The binder covers a patch of the Transposase IS200-like domain-containing protein formed by helices, strands and adjoining loops, where aromatic side chains lie among charged ones. It is a helical minibinder of 79 residues.

Target sequence: MSRYHRAWQPGGTWFFTLNLADRRRSLLTDHVAVLRRVVRQVQQRHPFTVHGWVVLPEHLHCVLELPATDSDFALRWRLIKGHFSRSIPPGEFISLSRRRHGERGIWQRRYWEHRIRNERDYRMHMDYLHFNPVKHGWVTRVRDWPYSTFHRLVAMGVYAEDWGGAMAI

Starting binder: MREELIAVLKEILASDDANRAVHKAVLEAMYAALKYPSLMRYSREFERLADLDGPLSEEEKEEYRRLLREAIAELEAAQ

In silico complex, binder last:
Amino acid sequence: MSRYHRAWQPGGTWFFTLNLADRRRSLLTDHVAVLRRVVRQVQQRHPFTVHGWVVLPEHLHCVLELPATDSDFALRWRLIKGHFSRSIPPGEFISLSRRRHGERGIWQRRYWEHRIRNERDYRMHMDYLHFNPVKHGWVTRVRDWPYSTFHRLVAMGVYAEDWGGAMAI
Amino acid sequence: MREELIAVLKEILASDDANRAVHKAVLEAMYAALKYPSLMRYSREFERLADLDGPLSEEEKEEYRRLLREAIAELEAAQ
Repeated sequence: MSRYHRAWQPGGTWFFTLNLADRRRSLLTDHVAVLRRVVRQVQQRHPFTVHGWVVLPEHLHCVLELPATDSDFALRWRLIKGHFSRSIPPGEFISLSRRRHGERGIWQRRYWEHRIRNERDYRMHMDYLHFNPVKHGWVTRVRDWPYSTFHRLVAMGVYAEDWGGAMAI
Repeated sequence: MREELIAVLKEILASDDANRAVHKAVLEAMYAALKYPSLMRYSREFERLADLDGPLSEEEKEEYRRLLREAIAELEAAQ
């Protein structure tokens, strides 16, 4: 057993995937400034630490660390989804606006949540979310996707700048 | 490393809970594809199944298991 390992317990470190209901639209990237503002607003009242986050046109992935004293990620997502939905012009989601009650209609109701269990699990999810724009074909190199924590992590020395790109050759 | 990837995928295939296991298959196949690029298609197929709203049907579980067996066979043959 390794002498050193991260404690993954108090409020937990969690991986999330959230999808738009209409995945042919690009609402998340079209309104990424709104999304960032809403996330900041919710974070101020319900703290969490962003380990990694990638925004694609119609879904997002993130790894968040929650405080032990307030680990309600369902509340956080309800607030983020609701505030985002209310901030989007009605014309952007006419087919989705037929739905009622808060964030409904723009987002799929369910989201994926996974508690990070160990260091390998953490690395796999961080690598997965940062590689995701290449996997979906939006770019050929991870470094080319602007809506990503990758660039910050390169600056911190966590990733090589060319990680996950033309390196396969 | 290949043997380890094969063992992990076999463990995933043996799981009784396909609805949760498919999410692990997405990640393991993508991680493997960073070294064995032909496996990326399996990560995409698993992701399609994982993104379905609600539990997998019995037909979808059979497709999932077939894809897992194919990915394992491809890794075994790549040696």

All structures and binding outcomes here are computed, and none has been checked by experiment. Each round makes replacements in the parent, the best binder so far, and they carry forward only where stated.

Problem 1. Binder Arg44, in helix 3, hydrogen-bonds to the backbone of target Lys135. Does R44Q gain or lose predicted affinity?

Solution. Neither; predicted affinity is conserved. Glutamine makes the same bond, which apparently does not require arginine.

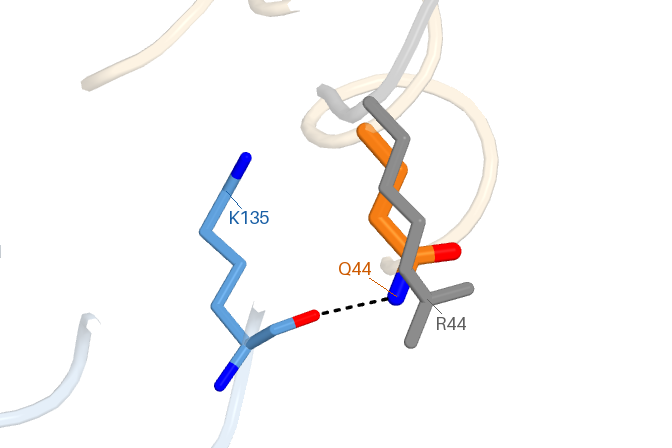
R44Q near Lys135, with the old side chain gray, the new one orange and target residues blue. Throughout, dashed lines are the polar contacts of just the one model drawn; the text goes by what most predictions agree on, which may be fewer bonds.

Problem 2. Binder Leu27, in helix 2, rests against target Met124, Tyr128 and His125. Does L27D improve complementarity?

Solution. No, predicted binding worsens greatly, and no reliable complex emerges. Burying a charge in this largely nonpolar patch is probably costly.

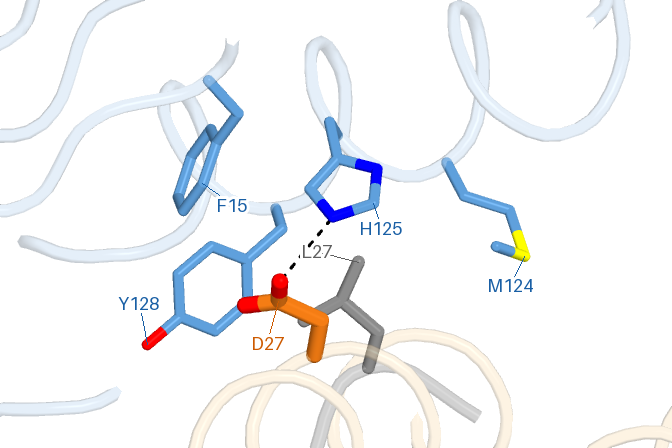
L27D near target Met124, His125 and Tyr128.

Problem 3. Binder Glu28, in helix 2, forms a salt bridge with target Arg120 and touches Met124. Is E28L an improvement or a regression?

Solution. A predicted regression, with the binder's placement uncertain. Leucine cannot pair with arginine's charge, which may explain the loss.

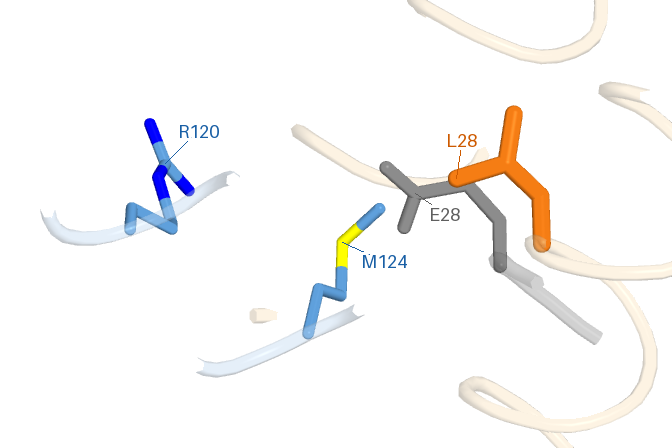
E28L near target Arg120 and Met124.

Problem 4. Binder His23, in helix 2, lies against target Trp112. Would you expect H23Y to loosen the hold?

Solution. Yes, the modelled hold loosens. No dependable arrangement is found; perhaps the larger ring does not fit.

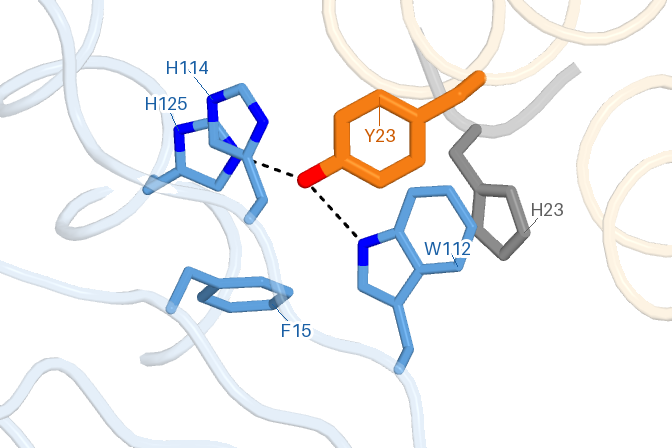
H23Y near target Phe15, Trp112, His114 and His125.

Problem 5. Binder Glu47, in helix 3, pairs with target Lys135 and hydrogen-bonds to Tyr128 and His136. Is binding enhanced by E47H?

Solution. No, predicted binding is sharply diminished, leaving no trustworthy structure. Losing the negative charge beside Lys135 is a likely cause.

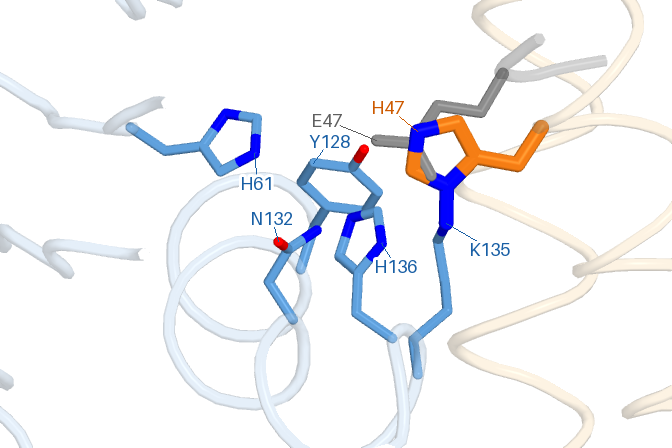
E47H near target Tyr128, Lys135 and His136.

Problem 6. In binder helix 2, Glu28 pairs with target Arg120, while Tyr31 touches target Met124 and Asp127. Is E28L/Y31W an improvement over the parent?

Solution. No, it is predicted to be on par. Leu28 touches Met124, while Trp31 contacts all three target residues and hydrogen-bonds to Asp127. Since E28L alone does harm, tryptophan seems to compensate.

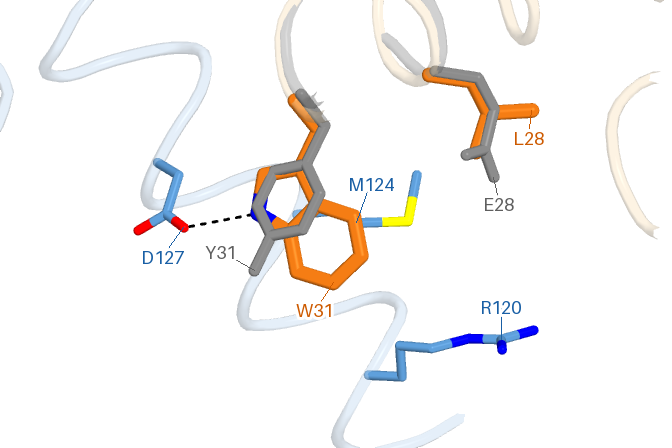
E28L/Y31W near target Arg120, Met124 and Asp127.

Problem 7. E47M removes the binder carboxylate that engages target Tyr128, Lys135 and His136. Is affinity gained or lost?

Solution. Much predicted affinity is lost, and the docking is uncertain. Flexible methionine fails as histidine does, again suggesting that charge matters.

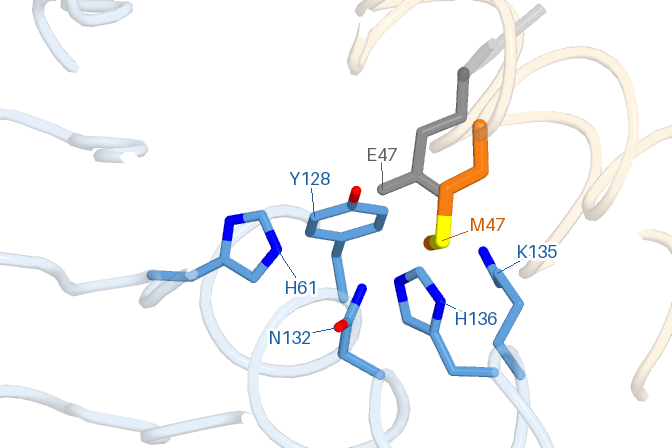
E47M near target Tyr128, Lys135 and His136.

Problem 8. Binder Gly54 sits in a loop without lasting target contact. Does G54E improve the interface?

Solution. Yes, predicted binding improves greatly, and this variant becomes the parent. Glu54 also lacks a steady partner, so its contacts do not explain the gain. It might restrain the loop or suit the site's positive charge.

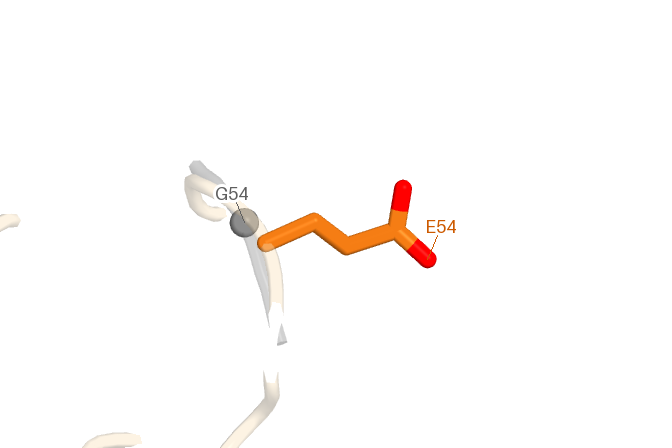
G54E, with no target residue close enough to draw.

Problem 9. Binder Met30, in helix 2, lies against target Asp127, Tyr128 and Phe131. Is M30E an improvement or a regression?

Solution. A large predicted regression. Glu30 keeps Tyr128 and pairs with target Lys135, but leaves Asp127 and Phe131. The salt bridge apparently cannot repay the lost packing.

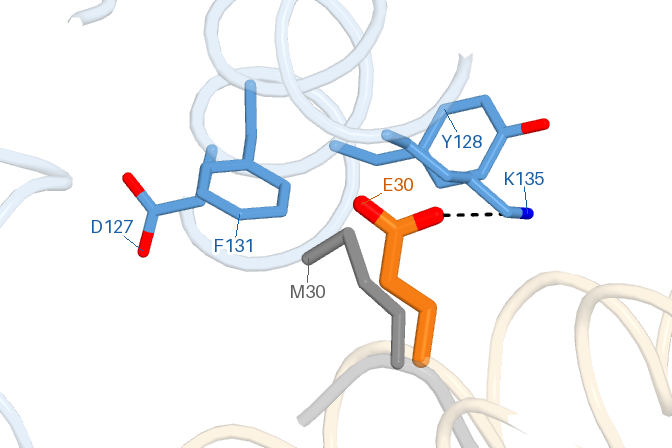
M30E near target Asp127, Tyr128, Phe131 and Lys135.

Problem 10. Binder Asn19, in helix 2, grazes target Trp112. Would you expect N19D to loosen the hold?

Solution. Yes, the computed hold loosens. Asp19 has no lasting contact, and binder Glu47 and Asp51 lose their bonds to target Tyr128 and Arg23, respectively. The effect may be indirect.

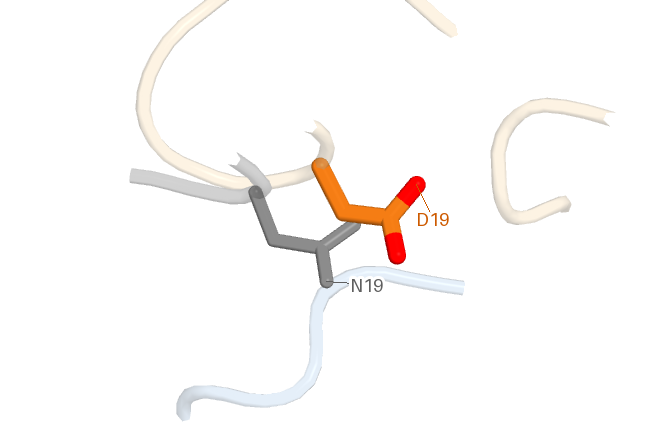
N19D, with no target residue near enough to show.

Problem 11. Binder Leu5, in helix 1, has no steady partner, while Met30 touches target Asp127, Tyr128 and Phe131. Is binding enhanced by L5H/M30F?

Solution. Yes, predicted binding is enhanced, and both replacements enter the parent. Phe30 keeps methionine's partners, plausibly suiting the aromatic ones. His5 hydrogen-bonds to target Arg120, which binder Glu4 and Tyr31 now also reach. Neither replacement can be credited alone.

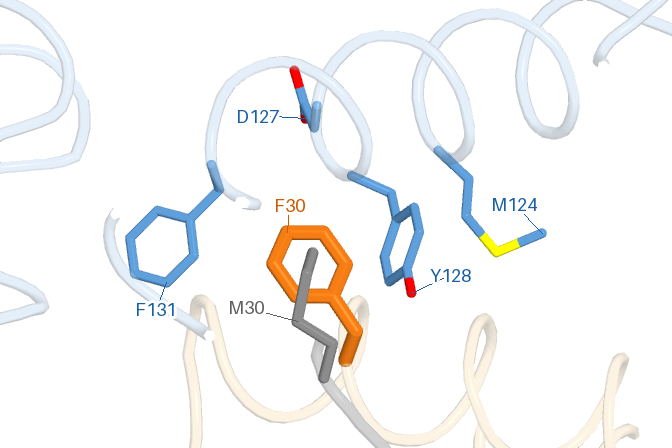
M30F near target Asp127, Tyr128 and Phe131.

Problem 12. Binder Arg20, in helix 2, leans on target Trp112. Is R20A an improvement over the parent?

Solution. No, it is a large predicted step backward. Alanine only brushes Trp112, and binder Glu4 and His5 release target Arg120. A long side chain is probably needed to cover the tryptophan ring.

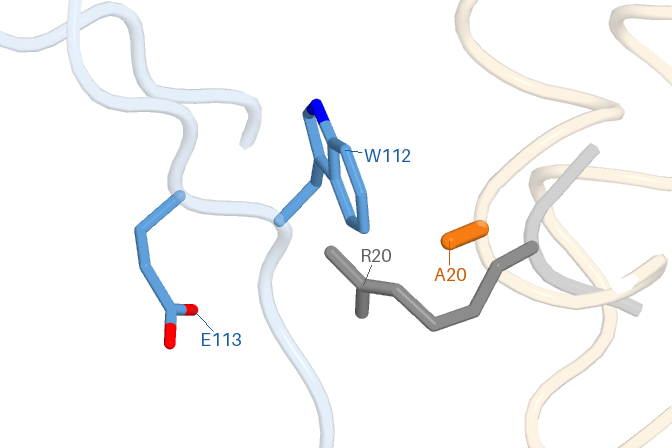
R20A near target Trp112 and Glu113.

Problem 13. In binder helix 3, Met40 touches target Lys135 and Arg44 bonds to its backbone. Does M40L/R44K gain or lose affinity?

Solution. Predicted affinity falls steeply. Leu40 touches target Phe131 instead, and Lys44 meets Lys135 without the hydrogen bond. Altered packing or adjacent positive charges could be responsible, but the replacements are not tested separately.

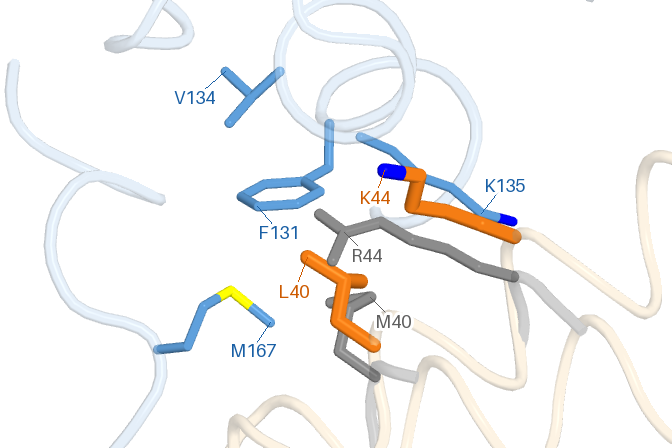
M40L/R44K near target Phe131, Lys135 and Met167.

Problem 14. R44D reverses the charge of the binder residue bonded to target Lys135's backbone. Does it improve complementarity?

Solution. Yes, predicted binding improves, and R44D joins the parent. Asp44 forms a salt bridge with Lys135, which binder Phe30 now touches too. Attraction between opposite charges likely helps.

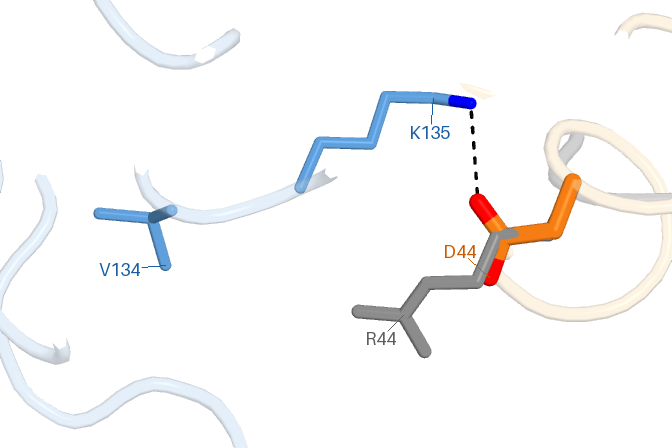
R44D near target Val134 and Lys135.

Problem 15. Binder Glu4, in helix 1, rests against target Arg120 and pairs with its charge. Is E4V an improvement or a regression?

Solution. Neither; it is predicted to perform on par. Valine still touches Arg120, suggesting that this salt bridge is dispensable.

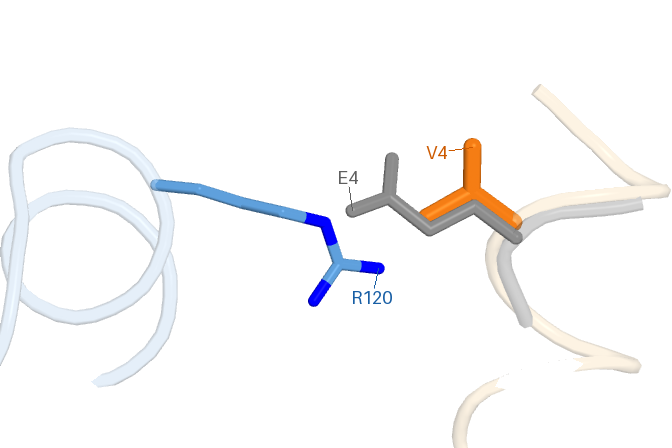
E4V near target Arg120.

Problem 16. Binder Leu27 contacts target Met124, His125 and Tyr128; binder Phe30 contacts target Asp127, Tyr128, Phe131 and Lys135. Would you expect L27G/F30M to loosen the hold?

Solution. Yes, the predicted hold loosens. Gly27 scarcely reaches Met124 and Tyr128, and Met30 loses Asp127. Reduced packing and glycine's flexibility in a helix may contribute, though each replacement's share is unknown.

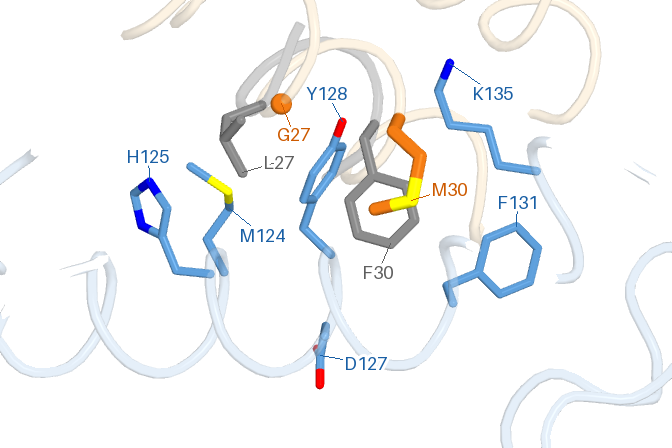
L27G/F30M near target Met124, His125, Tyr128 and Phe131.

Problem 17. Binder loop residue Asp53 pairs with target Arg98, touches Gln108 and hydrogen-bonds to the backbones of Arg109 and Arg110. Is binding enhanced by D53Q?

Solution. No, predicted binding is essentially unaltered. Gln53 keeps only Gln108, but binder Glu47 and Asp51 regain bonds to target Tyr128 and Arg23, possibly offsetting the loss.

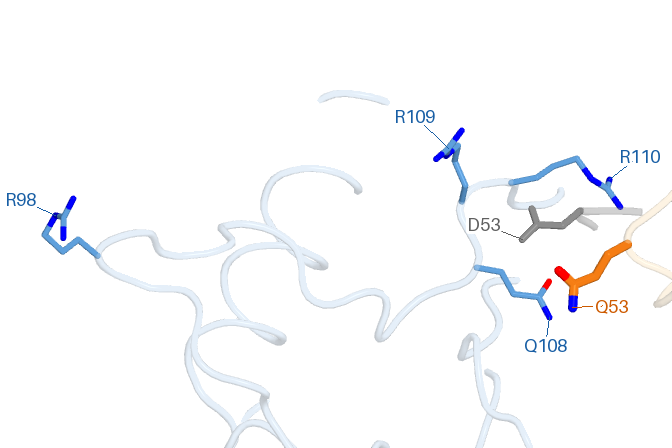
D53Q near target Arg98, Gln108, Arg109 and Arg110.

Problem 18. Binder Glu47 pairs with target Lys135 and hydrogen-bonds to His136. Is E47D an improvement over the parent?

Solution. No, its predicted binding is on par. The shorter aspartate loses His136 but keeps the salt bridge, supporting charge as the main requirement.

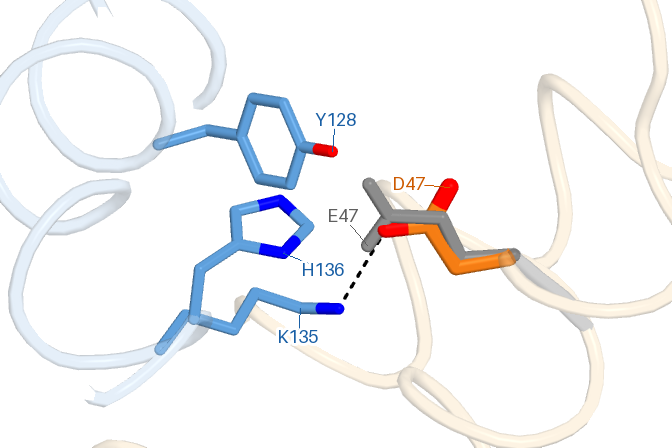
E47D near target Tyr128, Lys135 and His136.

The best design overall comes from round 14 and carries L5H/M30F/R44D/G54E. Its interface is modelled with confidence, and its predicted binding is far better than the starting binder's.

Final binder: MREEHIAVLKEILASDDANRAVHKAVLEAFYAALKYPSLMRYSDEFERLADLDEPLSEEEKEEYRRLLREAIAELEAAQ

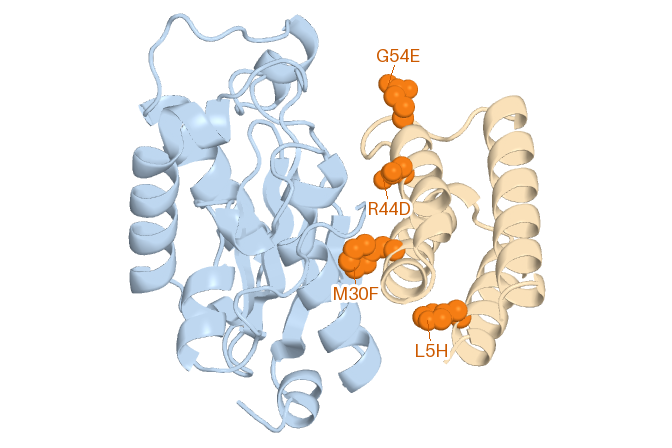
The final complex, with the target pale blue, the binder pale orange and side chains that differ from the start as orange spheres.

The predictions favor a binder whose helix 2 lays large nonpolar side chains, Leu27 and Phe30, across target Met124, Tyr128 and Phe131, with binder Arg20 and His23 against target Trp112. Around this core they favor acids: at binder positions 44 and 47 for target Lys135, and at 28 for target Arg120, unless tryptophan at 31 compensates. Binder Glu54 is strongly favored despite lacking a steady contact, and His5 is supported only together with Phe30. Binder positions 4 and 53 tolerate the neutral residues tried.

The changes to avoid in the binder, by these predictions, are acids at 19, 27 or 30, alanine at 20, tyrosine at 23, loss of the negative charge at 47, and the pairs M40L/R44K and L27G/F30M.